# Mutating a nanobody against a mycobacterial gene activator

The binder covers a patch of helices and loops, where histidines and arginines lie beside nonpolar side chains, on the probable hydrogen peroxide-inducible genes activator of Mycobacterium. Nothing here was made or tested; all structures and binding effects are predictions.

Target: MTDKSYQPTIAGLRAFVAVAEKHHFSGAATSLGVSQSTLSQALSALESGLGVQLVERSTRRVFLTTEGRQLLPRAQAVIEAVTAFTAAAAAPPIRCRAACGWV

Starting nanobody: QVQLQESGGGLVQPGGSLRLSCTASESLDDLNLMGWYRQISGKERELVARIDLWLQKADYSDSVKGRFTITRDNTKNTVYLQMNSLKRGDTAVYYCNAIWYDDDDEEHIWGQGTQVTVSS

The two are predicted to dock like this:
Amino acid sequence: MTDKSYQPTIAGLRAFVAVAEKHHFSGAATSLGVSQSTLSQALSALESGLGVQLVERSTRRVFLTTEGRQLLPRAQAVIEAVTAFTAAAAAPPIRCRAACGWV
Amino acid sequence: QVQLQESGGGLVQPGGSLRLSCTASESLDDLNLMGWYRQISGKERELVARIDLWLQKADYSDSVKGRFTITRDNTKNTVYLQMNSLKRGDTAVYYCNAIWYDDDDEEHIWGQGTQVTVSS
Repeated sequence: MTDKSYQPTIAGLRAFVAVAEKHHFSGAATSLGVSQSTLSQALSALESGLGVQLVERSTRRVFLTTEGRQLLPRAQAVIEAVTAFTAAAAAPPIRCRAACGWV
Repeated sequence: QVQLQESGGGLVQPGGSLRLSCTASESLDDLNLMGWYRQISGKERELVARIDLWLQKADYSDSVKGRFTITRDNTKNTVYLQMNSLKRGDTAVYYCNAIWYDDDDEEHIWGQGTQVTVSS
């Protein structure tokens, strides 16, 4: 396979990880600063693109599916890498001896 | 509905070890968190250790960190608390606790408690 038909978004992966961390949709939406409908749409788009269900929803409960449990560590690794990328961009340059002067 | 059966308490000398068990009447996959609280005589129940069954991540109170370890066995629907280097201050009734979420509501299930006594 030389091409991929789907690339997950950061928003979809964040939605999945947030639901897993909070164990419910409302807490996940609050933690991300979005509405529950936005969260649900992002998660549903991820699931549709992957062709698997990650989270099973009943009237009152949320469960991780088998696929959700297996994929969660990989989704967490992606989000951690994104966080590290952003943190590195905010840090001062490591090798700024010539430009920063001597202090 | 979900019931918790605790075992493993007893009398032990300071420096000794005990292992508590808590078996759930349903699969651990149907629960969100499990753990242990304790009630020292004259005090309120306090968290000892908890494992997030989705994240497989354990949290401990500062007073037991490094001495106690919480683990799980999905094949037996059981969570264990290994208690090492026990101190007289660890004497308490230990309660297994399980949590599941009903929409936004946090539902708690409690065991009957098991006495742990650290005394010479």

Numbering is sequential along each chain, not an antibody scheme. Mutations are always in the binder, and each mutant is compared with its parent, the best design so far.

## Mutant 1

Problem: W54 in CDR2 rests against target A20, H23 and V62–L64. Going by predicted binding, would I regret ordering W54Y?

Solution: Probably; predicted binding worsens, and no reliable pose emerges. Tyrosine, smaller and more polar, likely fills this largely nonpolar site less well.

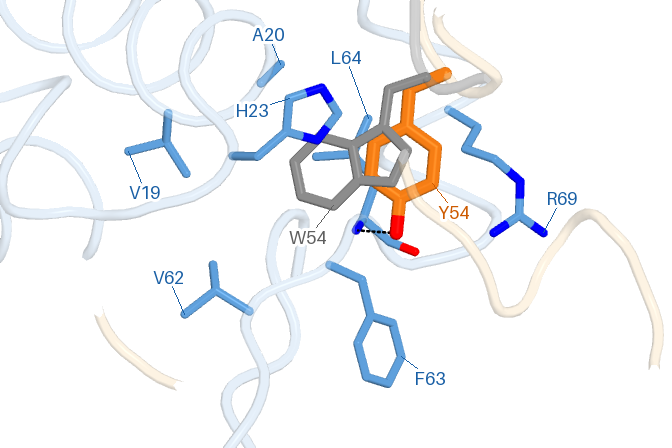
W54Y near target A20, H23 and V62–L64, with the old side chain gray, the new orange and target residues blue. Here and below, any dashes link polar atoms that lie close in one sampled model; the text follows the consensus of the predictions, so the two can differ.

## Mutant 2

Problem: In CDR3, Y101 lies against target H23 and H24, and D102 forms a salt bridge with target R60. Tag Y101I/D102P's predicted binding: better, worse or tie.

Solution: Worse, with an uncertain pose. Losing either the ring or the charge could be responsible.

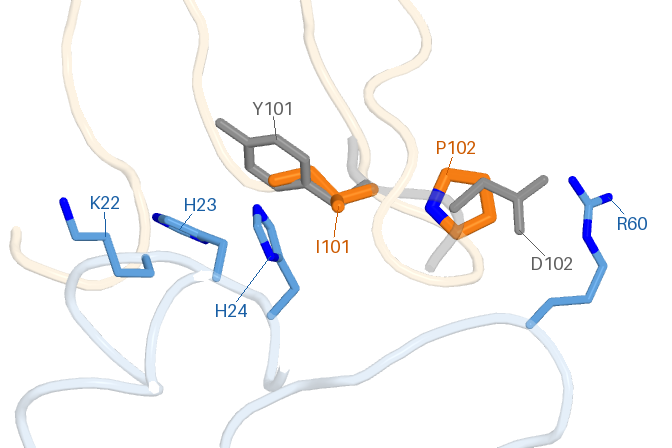
Y101I/D102P near target H23, H24 and R60.

## Mutant 3

Problem: N32 in CDR1 hydrogen-bonds to target H23; D103's backbone bonds to target R60's. Does N32Y/D103Q weaken predicted binding?

Solution: Yes, and the pose is unresolved. Tyrosine may crowd the histidine, while glutamine removes a charge near the arginine.

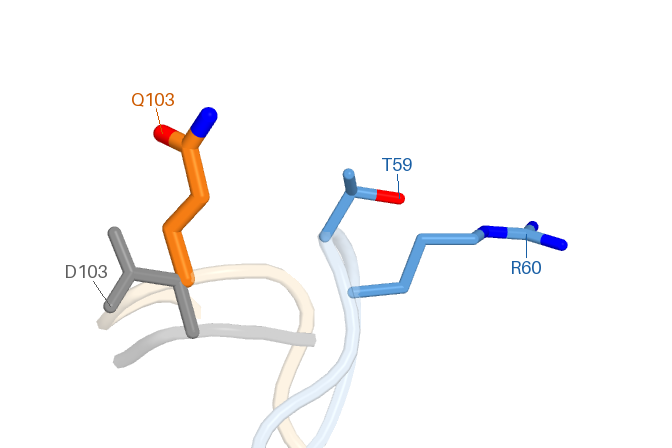
D103Q near target T59 and R60.

## Mutant 4

Problem: D30's backbone hydrogen-bonds to target R61, and N32 both bonds to and touches target H23. Is D30N/N32S predicted to be a poorer binder?

Solution: No, a far better one, and it becomes the parent. Those contacts persist, binder E26 gains a salt bridge to target R61, and W54 reaches target V19. The smaller serine may allow closer seating, but neither mutation is isolated.

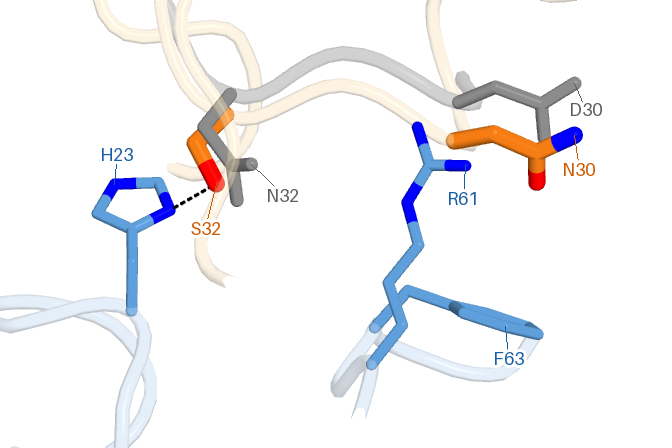
D30N/N32S near target H23, R61 and F63.

## Mutant 5

Problem: L31 grazes target R61, and D52 hydrogen-bonds to target H23. How does L31Q/D52N compare with the parent in predicted affinity?

Solution: It falls far short. N52 keeps its bond and adds one to target A20's backbone, while binder L33 and L55 gain packing. However, the E26 salt bridge and W54's contact with target V19 disappear, suggesting a less favorable seating.

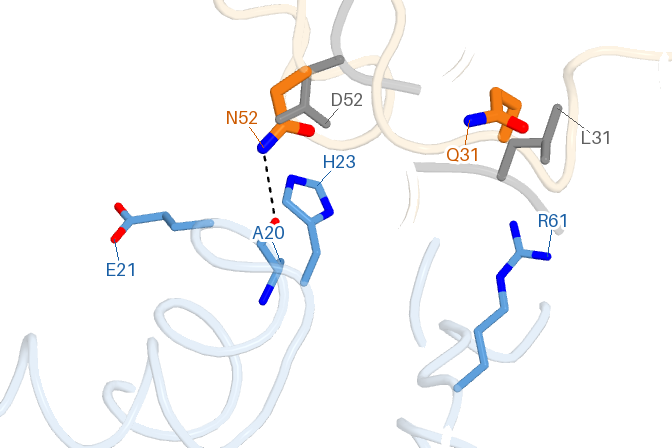
L31Q/D52N near target A20, E21, H23 and R61.

## Mutant 6

Problem: S32 and Y101 both touch target H23, and Y101 also meets target H24. Where is S32N/Y101R predicted to land relative to the parent?

Solution: Far below, without a dependable pose. Asparagine docked in the starting design, so suspicion leans toward the arginine, which brings positive charge to an already basic surface.

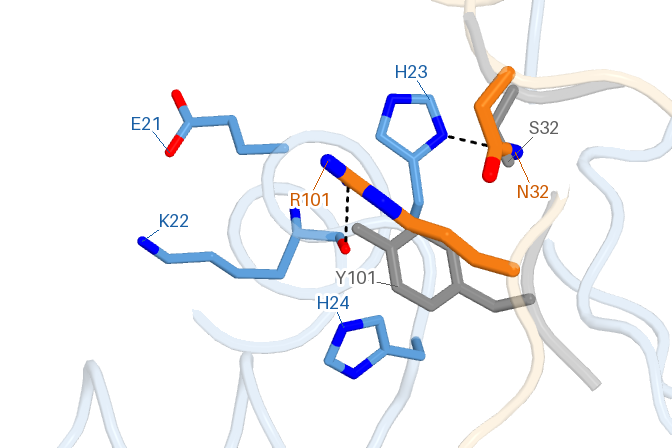
S32N/Y101R near target E21–H24.

## Mutant 7

Problem: S32 hydrogen-bonds to target H23; D104 now only brushes target H24, S26 and Q36. Do the predictions make S32Y/D104W an order to regret?

Solution: Probably; modelled binding is far worse and the pose uncertain. Either bulky ring could obstruct docking.

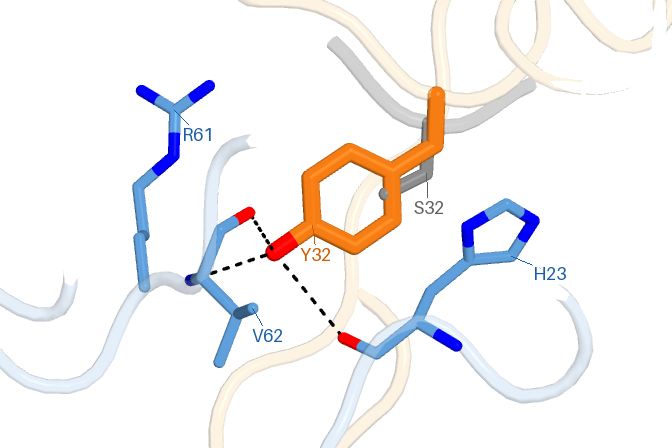
S32Y near target H23, R61 and V62.

## Mutant 8

Problem: D29 packs and forms a salt bridge with target R69; L31 skims target R61. Is D29E/L31Q better, worse or tied in predicted binding?

Solution: Worse. E29 retains the bridge but not the packing. Binder N30 and L33 gain contacts, but S32's packing, the E26 bridge and W54's reach to target V19 go. The last two also vanished in mutant 5, tentatively implicating the shared L31Q.

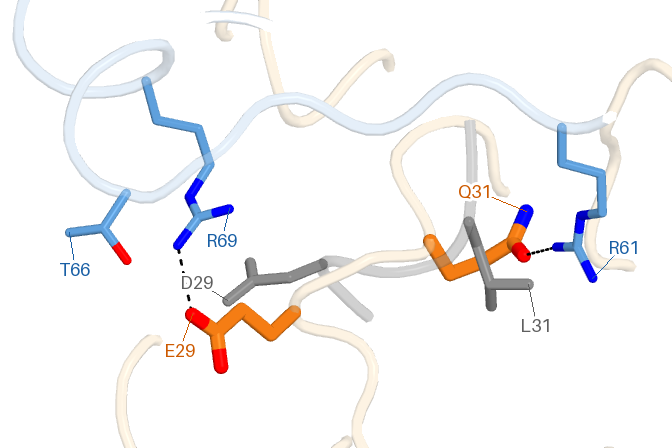
D29E/L31Q near target R61, T66 and R69.

## Mutant 9

Problem: Y101 leans on target H23 and H24, with D104 just reaching target S26 and its surroundings. Is Y101E/D104E expected to weaken binding?

Solution: Yes, greatly, and no convincing pose remains. Trading a ring for a charge seems the larger disturbance, though this pair cannot establish that.

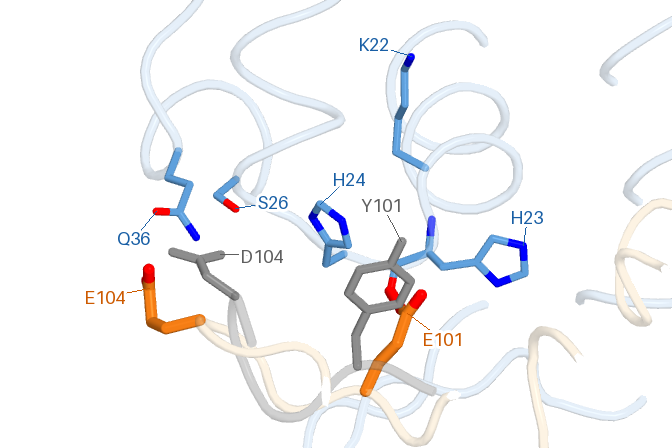
Y101E/D104E near target H23, H24, S26 and Q36.

## Mutant 10

Problem: N30's backbone bonds to target R61, and W54 spans target V19, A20, H23 and V62–L64. Is N30E/W54G a poorer predicted binder?

Solution: Yes, much poorer, with no settled pose. Glycine presumably leaves tryptophan's site empty; the glutamate's share is unknown.

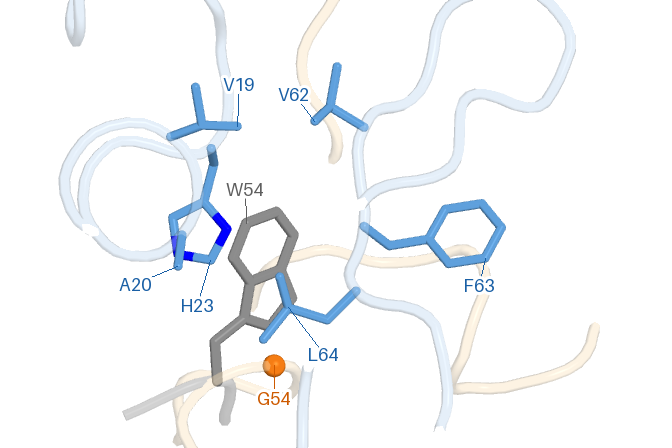
W54G near target V19, A20, H23 and V62–L64.

## Mutant 11

Problem: N30 bonds through its backbone to target R61, while L55 rests on target E21. How does N30D/L55F's predicted affinity compare?

Solution: It falls well short and lacks a reliable pose. Phenylalanine may be too large beside the helix, or restoring aspartate may undo part of mutant 4's gain.

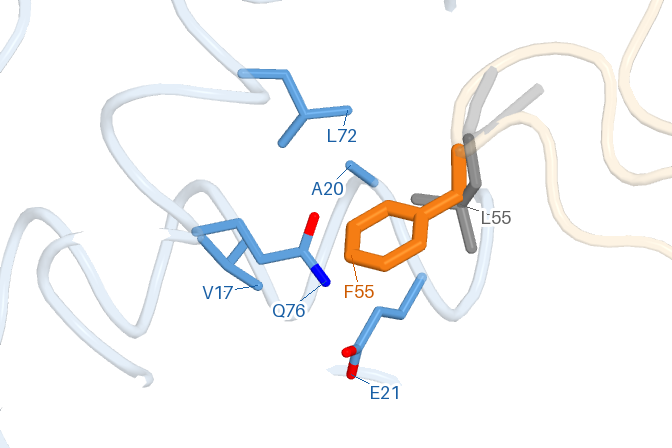
L55F near target A20, E21, L72 and Q76.

## Mutant 12

Problem: In CDR2, D52 hydrogen-bonds to target H23 and L55 touches target E21. Where does D52T/L55G land in the predictions?

Solution: Far below the parent, its pose unresolved. Threonine may miss the histidine, and glycine removes packing and could loosen the loop.

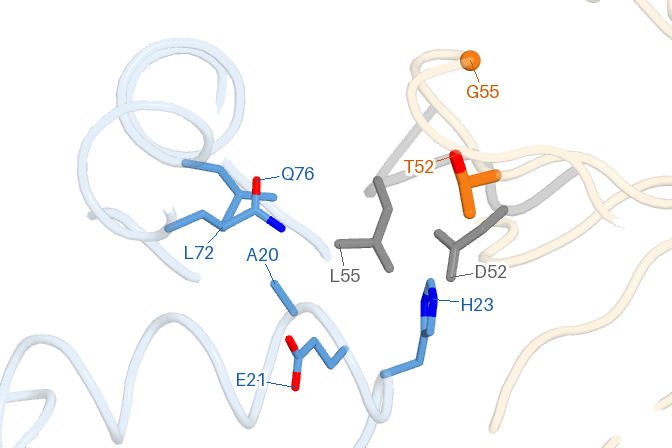
D52T/L55G laid onto the parent's pose, near target A20, E21 and H23.

## Mutant 13

Problem: S32 bonds to target H23, and Y101 covers target H23 and H24. On predicted binding, would I regret S32L/Y101D?

Solution: Probably; it is far worse, with no trustworthy pose. Leucine cannot make serine's hydrogen bond, and aspartate lacks tyrosine's broad face.

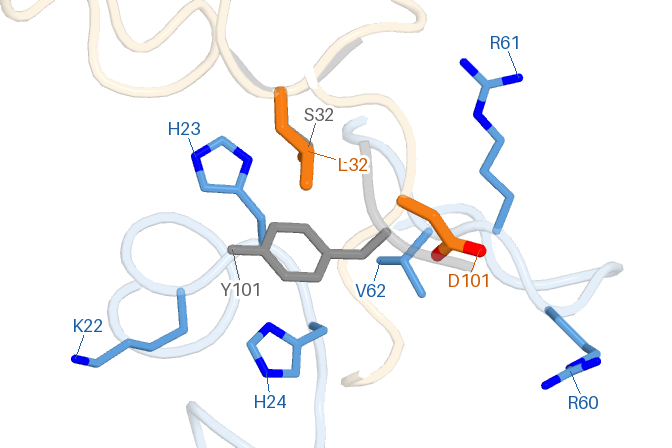
S32L/Y101D laid onto the parent's pose, near target H23, H24 and R61.

## Mutant 14

Problem: In CDR1, L31 hardly meets target R61, while S32 sits against target H23. Tag L31W/S32L's predicted binding: better, worse or tie.

Solution: Much worse, and the docking is uncertain. Two enlarged neighbors may overcrowd the loop.

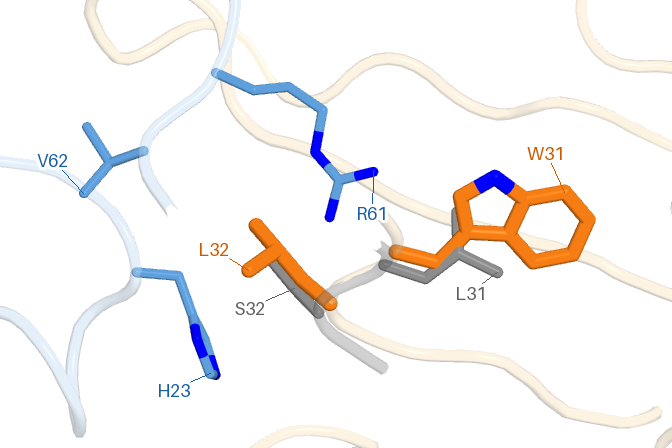
L31W/S32L near target H23, R61 and V62.

## Mutant 15

Problem: Neither L33 in CDR1 nor A58 in CDR2 touches the target steadily. Does L33F/A58P weaken predicted binding?

Solution: No, it strengthens it, and this becomes the parent. F33 packs against target H23, a natural partner for an aromatic ring. P58 still has no steady contact but might stiffen CDR2, so the credit cannot be assigned.

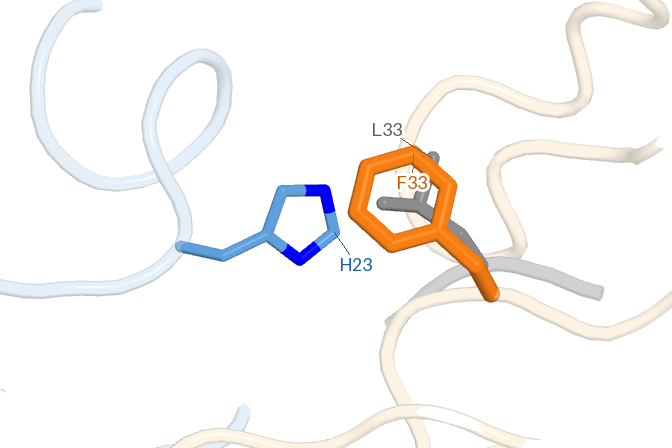
L33F beside target H23.

## Mutant 16

Problem: Y101 still lies against target H23 and H24. Is Y101E alone predicted to give a poorer binder?

Solution: Yes, far poorer. E101 touches both histidines and hydrogen-bonds to target H24 and, backbone to backbone, target V62. Yet D103 loses its backbone bond to target R60, and D104 loses the hold it has in this parent on target S26. The tyrosine probably helps position the rest of CDR3.

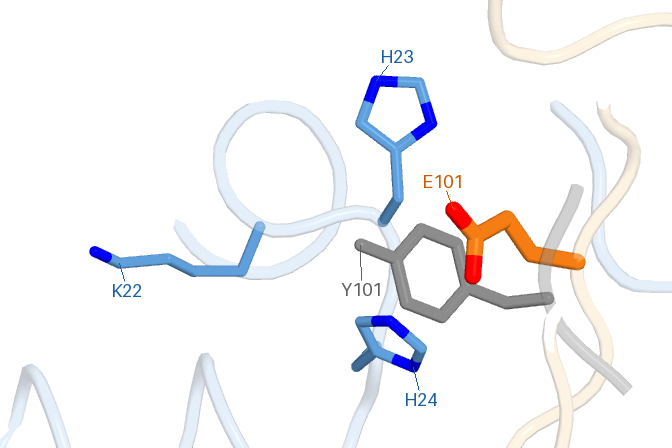
Y101E near target K22, H23 and H24.

## Mutant 17

Problem: D102 packs and pairs its charge with target R60. How does D102E compare in predicted affinity?

Solution: It outperforms the parent and replaces it. E102 keeps the bridge and now packs against target R61, while D103 gains packing and its own bridge with target R60. The extra methylene apparently lets both acids engage the arginine.

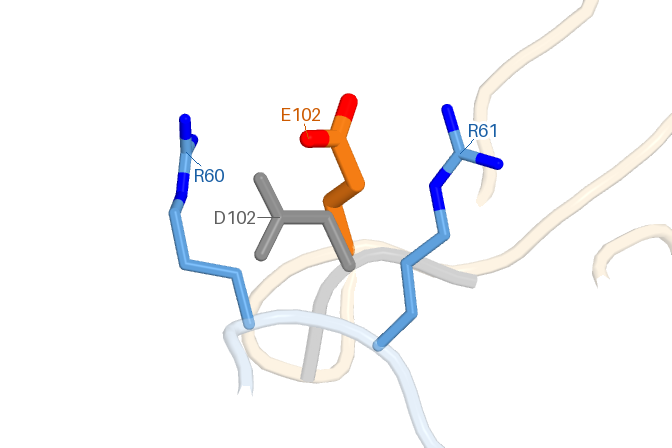
D102E beside target R60 and R61.

## Mutant 18

Problem: W100 and E102 rest on target R61, and E102 bridges to target R60. Where is W100D/E102Q predicted to land?

Solution: Far below the parent. D100 forms a salt bridge with target R61, and Q102 touches both arginines without a charge. The new bridge seemingly cannot repay the lost tryptophan packing and E102 bridge together.

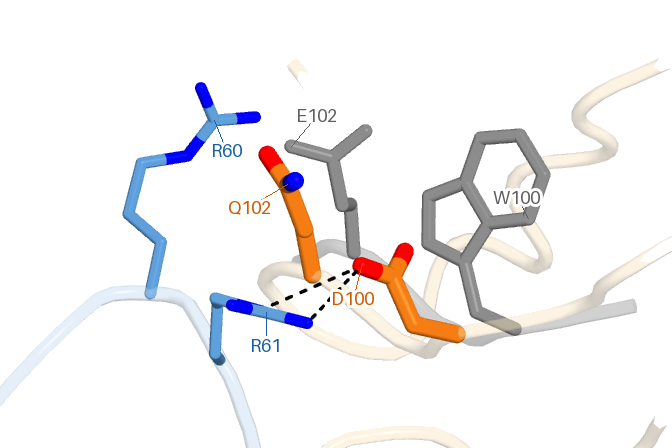
W100D/E102Q beside target R60 and R61.

## Mutant 19

Problem: D29 holds target R69 by a salt bridge, packing and a backbone bond; S32 bonds to target H23. Would predicted binding make me regret D29L/S32D?

Solution: Probably; it is far worse. L29 keeps only the packing, and D32 preserves serine's contacts. The lost salt bridge is a plausible cause, though D104 also loses contacts with target F25 and S26, for reasons the contacts leave unclear.

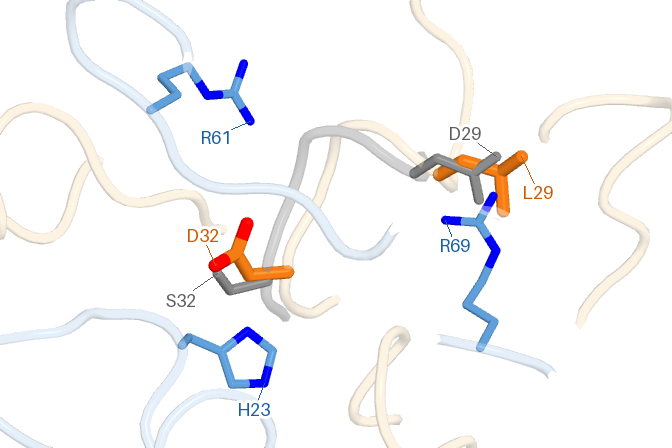
D29L/S32D near target H23, R61 and R69.

## What the predictions favor

The best design is mutant 17, which carries D30N/N32S/L33F/A58P/D102E. It has a confidently modelled interface and is predicted to bind far better than the start.

Final nanobody: QVQLQESGGGLVQPGGSLRLSCTASESLDNLSFMGWYRQISGKERELVARIDLWLQKPDYSDSVKGRFTITRDNTKNTVYLQMNSLKRGDTAVYYCNAIWYEDDDEEHIWGQGTQVTVSS

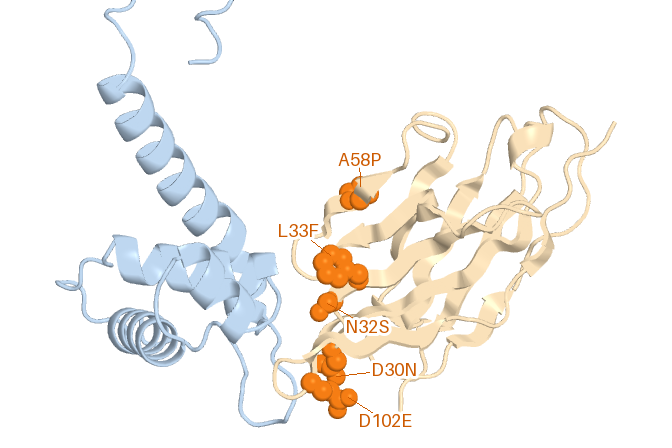
The final complex, target pale blue and binder pale orange, with side chains that differ from the start as orange spheres.

The predictions favor surrounding target H23 with compact hydrogen-bonding groups, S32 and D52, and with aromatic rings, F33, W54 and Y101. Tryptophan at binder position 54 also covers the target's nonpolar V19, A20 and V62–L64, while binder L55 rests on the neighboring helix.

The target's arginines favor acids with suitable reach: D29 for target R69, E26 for target R61, and E102 with D103 for target R60. Binder W100 and N30 add packing and a backbone bond at target R61, and D104 holds target F25 and S26.

The clearest things to avoid are W54Y and Y101E, each unfavorable alone. Paired mutations also caution against bulk at binder position 32, replacing L31 or L55, and removing the acids at 29, 52 or 102. An added hydrogen bond or salt bridge is no assurance of better predicted binding when established contacts are lost with it.